# Editing a nanobody against a DUF433 domain-containing protein

The target is a DUF433 domain-containing protein from Rhodohalobacter.

Target sequence: MAPGNNPIEKRKDVLGGTPVFKSTRVPVSTFFEYLELGHTINDFLNDFPTVSREQAIQVLEKFKDQLLQPQ

Starting nanobody, numbered sequentially along the chain: QVQLVESGGGLVQAGGSLRLSCAASGYTDSILMMGWFRQAPGKEREGVAAMLVFIGRTLYADSVKGRFTISRDKGKNTVYLQMDSLKPEDTATYYCAAFLLSDLVTNEYHWGQGTQVTVSS

A model of the two together, with the target as the first chain:
């Protein structure tokens, strides 16, 4: 089964509506903070095992697809 | 709701320089990217330069590499586009764009009103 076409969700009852990885309580901002500090995707996944590699990759691909491309 | 305000456009001779600025305000989550797009009459809007804000990486369209430089004001969400060695082909309306973390859910850019750049030969 392909997951939904969106690996990210916002729910009011999860961290005040902060964007999280779908079906988790892990903020997407935490992932980008890891990358900012020079950590690897594996470092992040080890620390936040409820997030799948597929979800993390999907977020990066969605972000990459938006760079310098008009919608 | 984010607001983007561009400034610095104008008329300049070929070979000249201009500096555009864009200030972001009113955002409620992290800005992932700020950048510049342009649209000439009769053409599609195209990407020019982008700053990946929290990793500091910059990207440029091939047509402007070596001539345009994107930069960011430390401590503020203001980006600049230094445009050197301008050519008549650079004539366009230049739009500031921002992509916030929550936009990964909606897949939607936020746009400024645009500033006109006209390069005469």
């Amino acid at each position: 089964m392909a997951p939904g076409n969106n690996p990210i969700e916002k729910r009011k009852d999860v961290l005040g509506g902060t964007p999280v990885f779908k079906s988790t309580r892990v903020p997407v901002s935490t992932f980008f903070e890891y990358l900012e500090l020079g950590h690897t995707i594996n470092d992040f996944l080890n620390d936040f095992p409820t997030v799948s590699r597929e979800q993390a990759i999907q977020v990066l691909e969605k972000f990459k697809d938006q760079l310098l491309q008009p919608q | 709701q984010v607001q983007l305000v561009e400034s610095g456009g104008g008329l300049v001779q070929a070979g000249g320089s201009l500096r555009l600025s864009c200030a972001a305000s009113g955002y409620t989550d992290s800005i992932l990217m700020m950048g510049w797009f342009r649209q000439a009459p009769g053409k599609e809007r195209e990407g020019v330069a982008a700053m990946l804000v929290f990793i500091g990486r910059t990207l440029y369209a091939d047509s402007v590499k070596g001539r345009f430089t994107i930069s960011r004001d430390k401590g503020k969400n203001t980006v600049y586009l230094q445009m050197d060695s301008l050519k008549p082909e650079d004539t366009a309306t230049y739009y500031c764009a921002a992509f916030l973390l929550s936009d990964l859910v909606t897949n939607e850019y936020h746009w400024g009103q645009g500033t006109q750049v006209t390069v005469s030969s």

All structures and changes in binding described here are computed predictions, not measurements.

## Trial 1: F99L

The binder's F99, in CDR3, becomes leucine. Its original contacts are unknown, because the starting design has no reliable placement on the target.

The edit is predicted to boost binding, and this variant becomes the working design. L99 rests against the target's helical F63 and Q66. Leucine keeps the position hydrophobic with less bulk, which may let the surfaces come together.

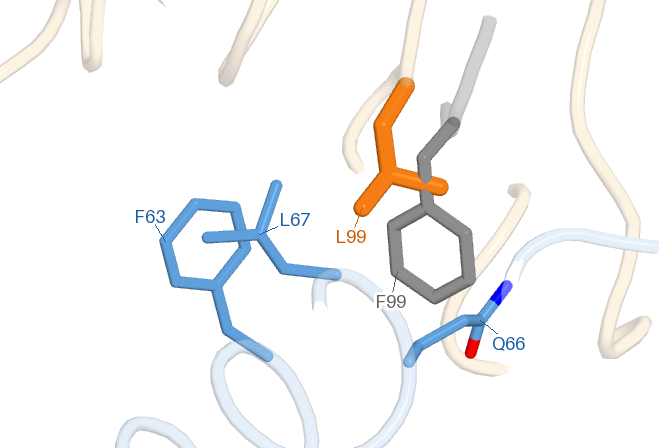
F99L beside target F63, Q66 and L67, with the old side chain gray, the new one orange and target residues blue. These views use one predicted model apiece and draw its polar contacts as dashes; only those that persist from model to model count as bonds in the text.

## Trial 2: F54I

In CDR2, F54 becomes isoleucine. The phenylalanine lies against target F32, L35 and F63, and its backbone hydrogen-bonds to that of target E36.

Predicted affinity falls sharply, and no dependable pose remains, so F54 stays. A shorter, branched side chain probably cannot span this hydrophobic patch as a flat ring does.

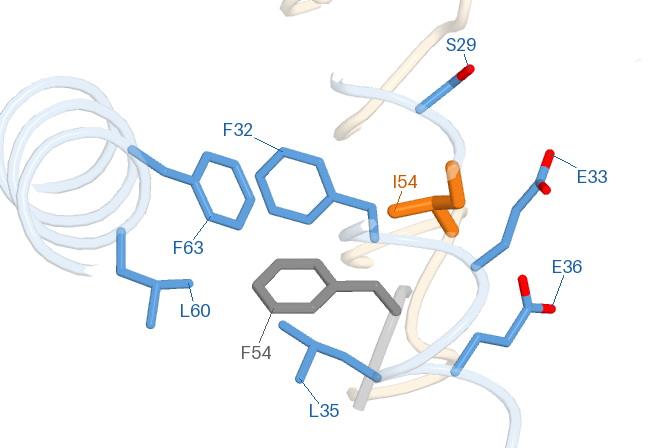
F54I with nearby target residues, including F32, L35, E36 and F63.

## Trial 3: L99I, D103G and Y109S

These edits all lie in CDR3. Beforehand, L99 touches target F63 and Q66, and the backbone of D103 hydrogen-bonds to Q66. Y109 lies against target L67 and P70 and hydrogen-bonds to the L67 backbone.

The combination outperforms the working design in silico and replaces it. I99 extends its reach to target L67, G103 only grazes Q66, and S109 hydrogen-bonds to Q66 while touching P70. Elsewhere, binder L104 trades target Q66 for F32, binder V105 meets target P19, and binder N107 loses a hydrogen bond to target K62. The loop seems to resettle with more hydrophobic contact, but no single edit can take the credit.

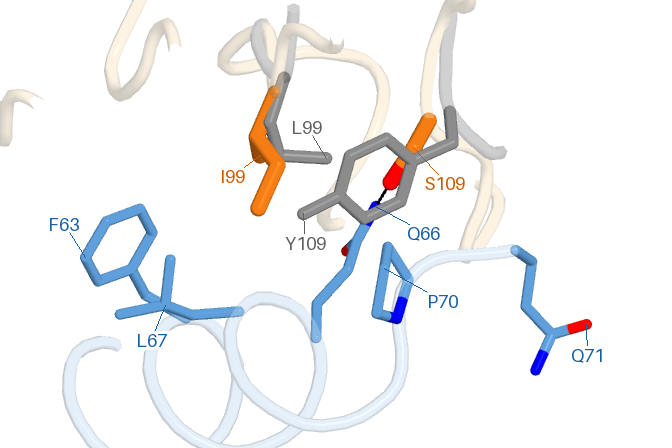
Y109S and L99I near target F63, Q66, L67, P70 and Q71.

## Trial 4: N107Y

The binder's N107, a CDR3 residue that now only brushes target Q66 and Q71, becomes tyrosine.

This is predicted to be very damaging and is dropped. The variant cannot be placed with confidence. So little contact is at stake that its loss hardly explains the result; the ring may crowd the interface or reshape the loop.

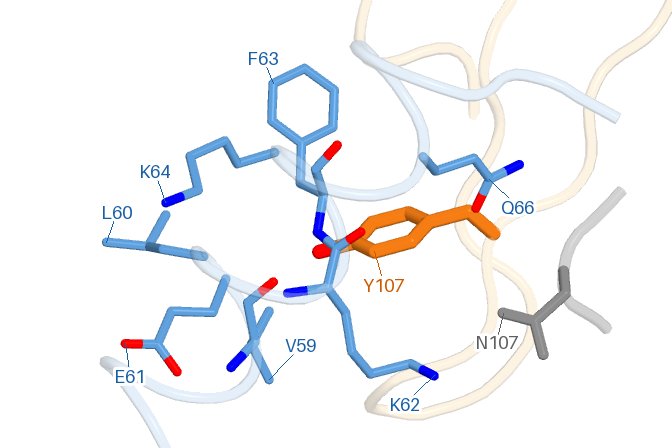
N107Y laid onto the earlier design's pose, near target K62, F63 and Q66.

## Trial 5: S109L

Leucine replaces the binder's S109, which hydrogen-bonds to target Q66 and touches P70.

Predicted affinity rises, and the edit joins the working design. L109 sits against target Q66 and Q71. The binder's framework contacts shift too: F37 moves from target P70 to L67 and Q71, and E44 picks up P70. Binder M33 and L52 lose touch with target L67. Nonpolar contact along the glutamine side chains, together with this rearrangement, apparently outweighs the lost hydrogen bond.

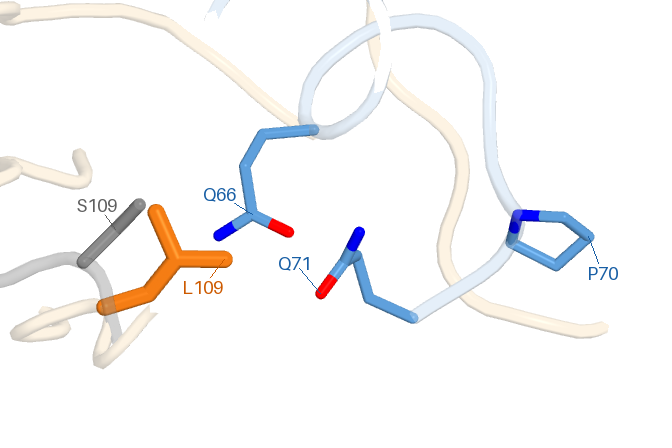
S109L with target Q66, P70 and Q71.

## Trial 6: L101Y

L101, in CDR3, changes to tyrosine. The leucine nestles against the target's loop residue P19 and helical F32.

The change is predicted to diminish binding greatly, so leucine is kept. No credible pose emerges. The site probably suits a compact nonpolar side chain better than a long ring with a hydroxyl.

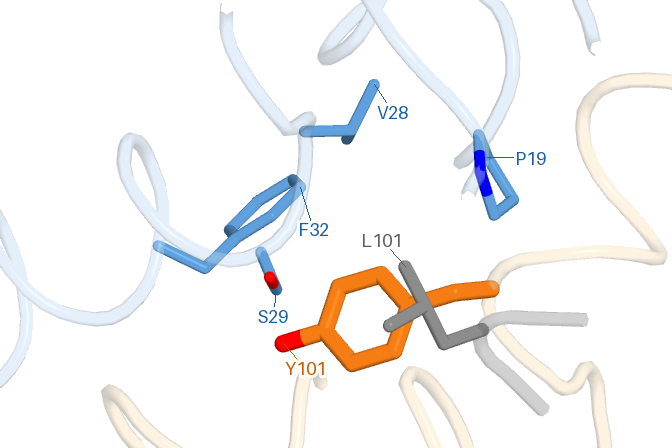
L101Y beside target P19, V28, S29 and F32.

## Trial 7: L104Y

Further along CDR3, L104 becomes tyrosine. It starts out surrounded by target I8, F32, K62 and F63.

The variant badly underperforms in silico and is set aside, with its position on the target unresolved. These neighbors form a largely nonpolar pocket, counting the lysine's hydrocarbon stem, and tyrosine may overfill it.

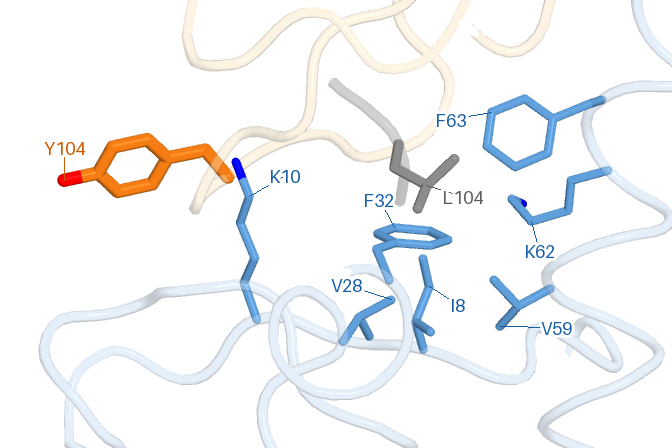
L104Y laid onto the earlier design's pose, among target I8, F32, K62 and F63.

## Trial 8: L109F

Phenylalanine replaces the binder's L109, which contacts target Q66 and Q71.

Predicted affinity falls steeply, and L109 stays. F109 touches the same glutamines, but contacts change around it. Binder M33 and I99 gain target L67, and binder L101 gains target V28. Meanwhile, the binder's framework loses the contacts of F37 with target L67 and E44 with target P70, along with the backbone hydrogen bond between R45 and target Q71. The ring may push the end of the target chain away from the framework.

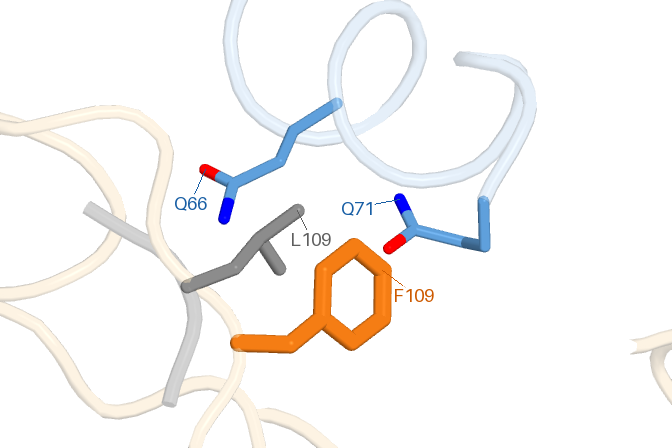
L109F next to target Q66 and Q71.

## Trial 9: L32Q and S102E

The binder's L32, in CDR1, becomes glutamine, and S102, in CDR3, becomes glutamate. L32 touches target F32 and F63, while the S102 backbone hydrogen-bonds to target K10.

Together the edits are predicted to be advantageous, and both enter the working design. Q32 keeps the aromatic contacts, and E102 only skims target K10 and P19, so there is no evidence of a firm salt bridge. Binder L101 adds target S29, binder L104 gains a backbone hydrogen bond to target K62, and binder L109 loses target Q66. CDR3 may be better seated, though the two edits' contributions cannot be separated.

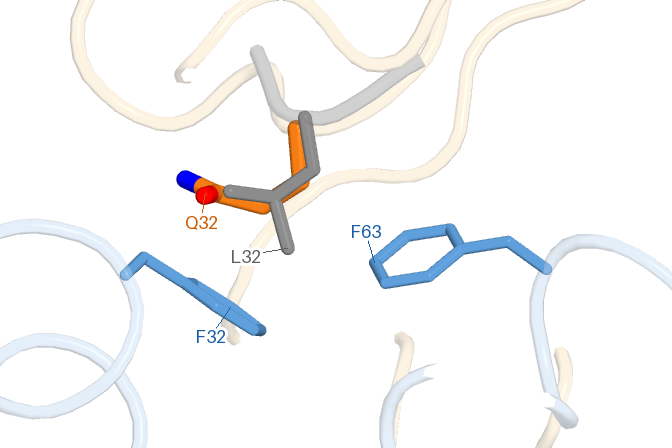
L32Q against target F32 and F63.

## Trial 10: N107Y

Tyrosine is tried again at binder position 107, where the asparagine now hydrogen-bonds to target K62.

Once more, predicted affinity falls a long way, no reliable pose is found, and N107 is retained. Losing the hydrogen bond may contribute, but tyrosine also fared poorly when that bond was absent. Bulk or altered loop shape would fit both trials.

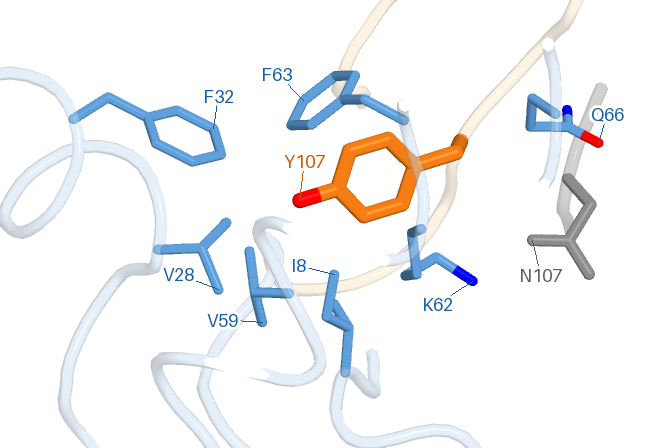
N107Y laid onto the earlier design's pose, near target V59, K62, F63 and Q66.

## Trial 11: L104Y

This edit also returns in the updated background. Binder L104 still contacts target I8, F32, K62 and F63, and now has its backbone hydrogen bond to K62.

Tyrosine is again predicted to be severely damaging and is discarded. The complex has no well-defined arrangement. The repeated result supports the inference that this pocket has little room to spare.

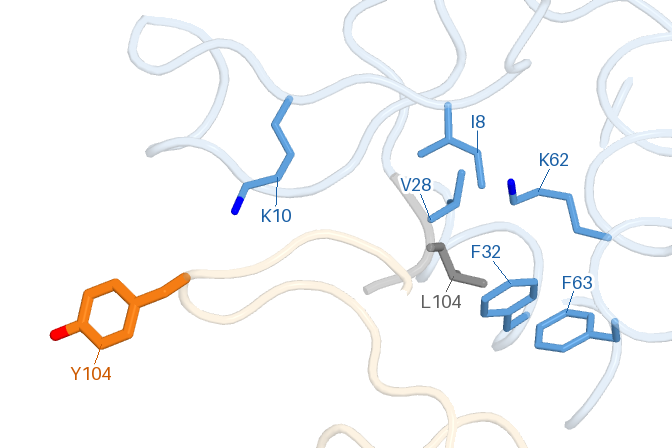
L104Y laid onto the earlier design's pose, with target I8, V28, F32, K62 and F63.

## Trial 12: Q32L, L101N and N107Y

Binder position 32 reverts to leucine, while CDR3 receives asparagine at 101 and tyrosine at 107. Beforehand, Q32 touches target F32 and F63, L101 touches target P19, S29 and F32, and N107 hydrogen-bonds to target K62.

The set underperforms by a wide margin in silico, lacks a trustworthy pose and is not kept. N107Y alone could account for this, so the trial says little about the other edits.

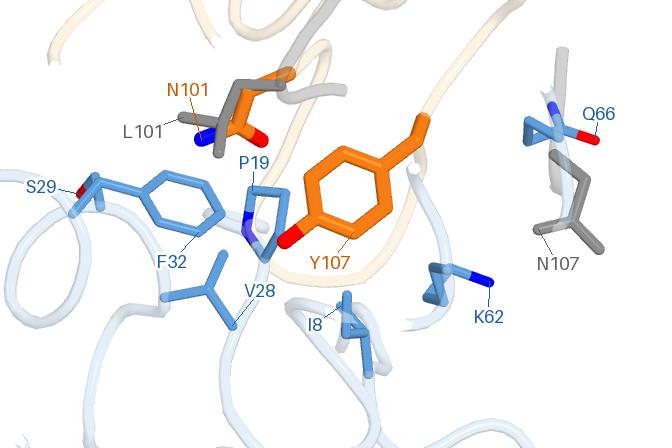
N107Y and L101N laid onto the earlier design's pose, near target P19, S29, F32 and K62.

## Trial 13: L101N and N107Y

The same CDR3 edits are made with binder Q32 left in place. They replace the leucine against target P19, S29 and F32 and the asparagine bonded to target K62.

The pair is predicted to diminish binding strongly and is dropped. Placement is again uncertain. The reversion at 32 is therefore not needed for the loss, although L101N's share remains unclear.

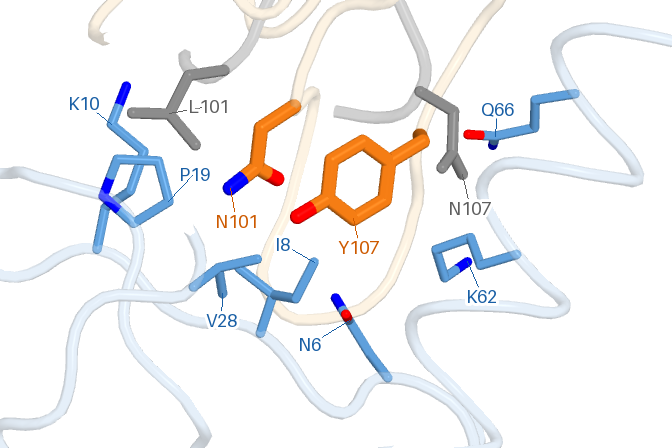
N107Y and L101N with target residues including P19, V28, K62 and Q66.

## Trial 14: L101N

Now only the binder's L101 changes, putting asparagine where leucine meets target P19, S29 and F32.

Even alone, the edit is predicted to be highly damaging, and the working design stands. No convincing pose survives. Asparagine is close to leucine in size but polar, whereas tyrosine is larger, so the site seems to require both a nonpolar surface and the right shape.

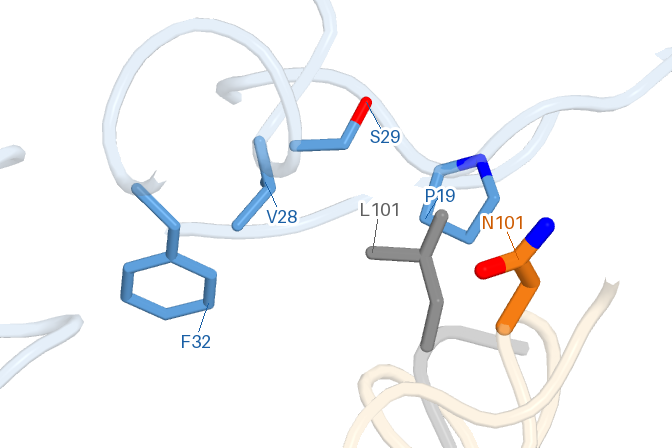
L101N near target P19, V28, S29 and F32.

## Trial 15: L52F and L59I

Both edits are in CDR2, where L52 contacts target F63 and L59 lies along target K64.

Predicted affinity falls heavily, and neither edit is carried forward. The variant has no dependable placement. A ring at 52 might crowd the target's helix, or branching near the backbone at 59 might spoil the fit; the trial cannot distinguish these.

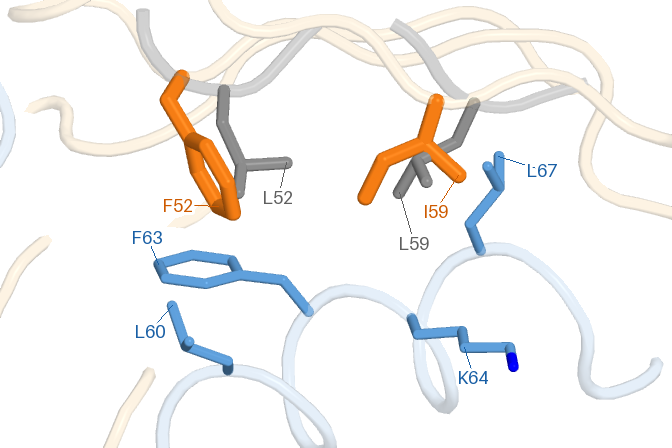
L59I and L52F beside target L60, F63, K64 and L67.

## Trial 16: R57L

Leucine replaces R57, a CDR2 residue with no consistent target contact.

The edit is predicted to be tolerated, with essentially no change in binding, and the working design keeps arginine. L57 makes no lasting contact either. Charge and hydrophobicity probably matter little at a position away from the target.

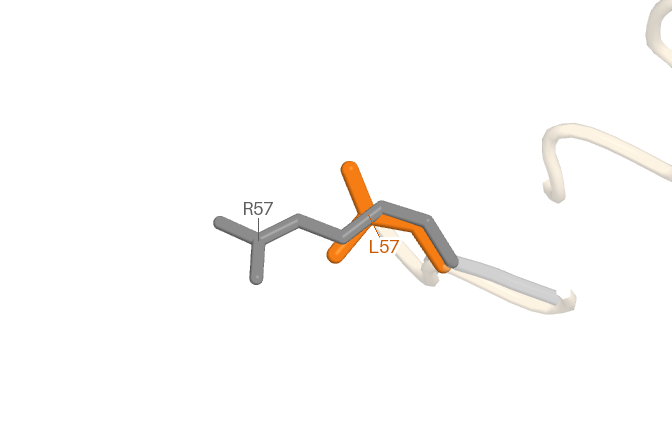
R57L, with no target residue close enough to be drawn.

## Trial 17: I55V, L101P and L104R

In CDR2, I55 touches target L35. In CDR3, L101 meets target P19, S29 and F32, while L104 fills the pocket of target I8, F32, K62 and F63 and hydrogen-bonds to K62 through its backbone. They become valine, proline and arginine, respectively.

This combination is predicted to diminish binding drastically and is left behind, without a credible pose. Valine shortens a hydrophobic contact, proline constrains the loop, and arginine brings positive charge into a nonpolar pocket beside a lysine. Any of these could be responsible.

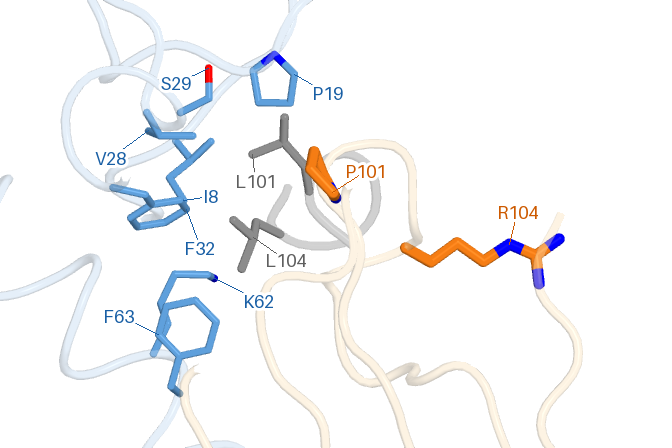
L104R and L101P laid onto the earlier design's pose, near target I8, P19, F32, K62 and F63.

## Trial 18: N107A and L109V

Two CDR3 side chains are shortened: N107, which hydrogen-bonds to target K62, and L109, which touches target Q71.

The variant greatly underperforms in silico and is not adopted. Its pose is undetermined. Alanine cannot make the side-chain hydrogen bond, and valine may not reach the glutamine, but neither effect is isolated.

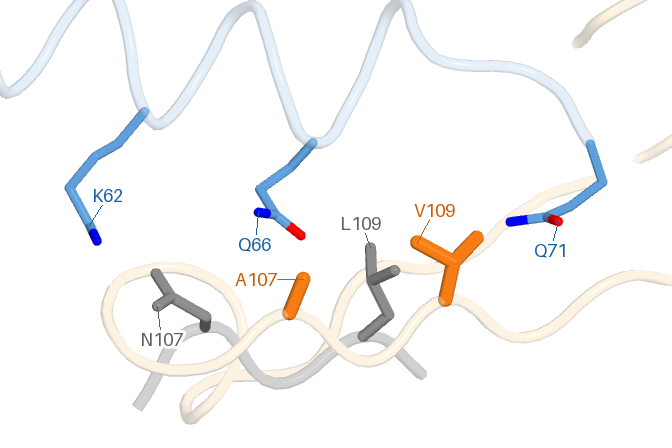
N107A and L109V with target K62, Q66 and Q71.

## What the predictions favor against this target

The best design overall comes from trial 9 and carries L32Q, F99I, S102E, D103G and Y109L. Its predicted binding is far better than the starting design's, although confidence in the modelled interface is only moderate.

Final sequence: QVQLVESGGGLVQAGGSLRLSCAASGYTDSIQMMGWFRQAPGKEREGVAAMLVFIGRTLYADSVKGRFTISRDKGKNTVYLQMDSLKPEDTATYYCAAILLEGLVTNELHWGQGTQVTVSS

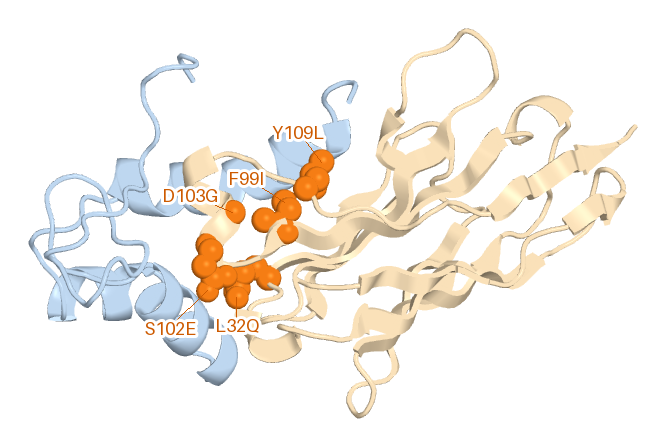
The final complex, with the target pale blue, the binder pale orange and side chains that differ from the start as orange spheres.

The predictions favor close hydrophobic coverage of the target's F32 and F63. On the binder, that means an aromatic ring at 54, which also reaches target L35 and L60, leucines at 101 and 104, and an aliphatic side chain at 99. Binder Q32, M33 and L52 add contact with target F63, and binder V105 covers the target's loop around I8 to K10, though these are less directly tested or untested.

Toward the end of the target chain, the predictions favor a small polar asparagine at binder position 107, bonded to target K62, and leucine over serine or phenylalanine at 109. The framework contributes here too, with binder G47 and R45 making backbone hydrogen bonds to target L67 and Q71.

The changes to avoid, by these predictions, are tyrosine at binder positions 101, 104 or 107, asparagine at 101, isoleucine at 54 and phenylalanine at 109. Position 57 appears more permissive. Overall, the modelled target prefers side chains that match the shape of its nonpolar surfaces, and added bulk is repeatedly costly.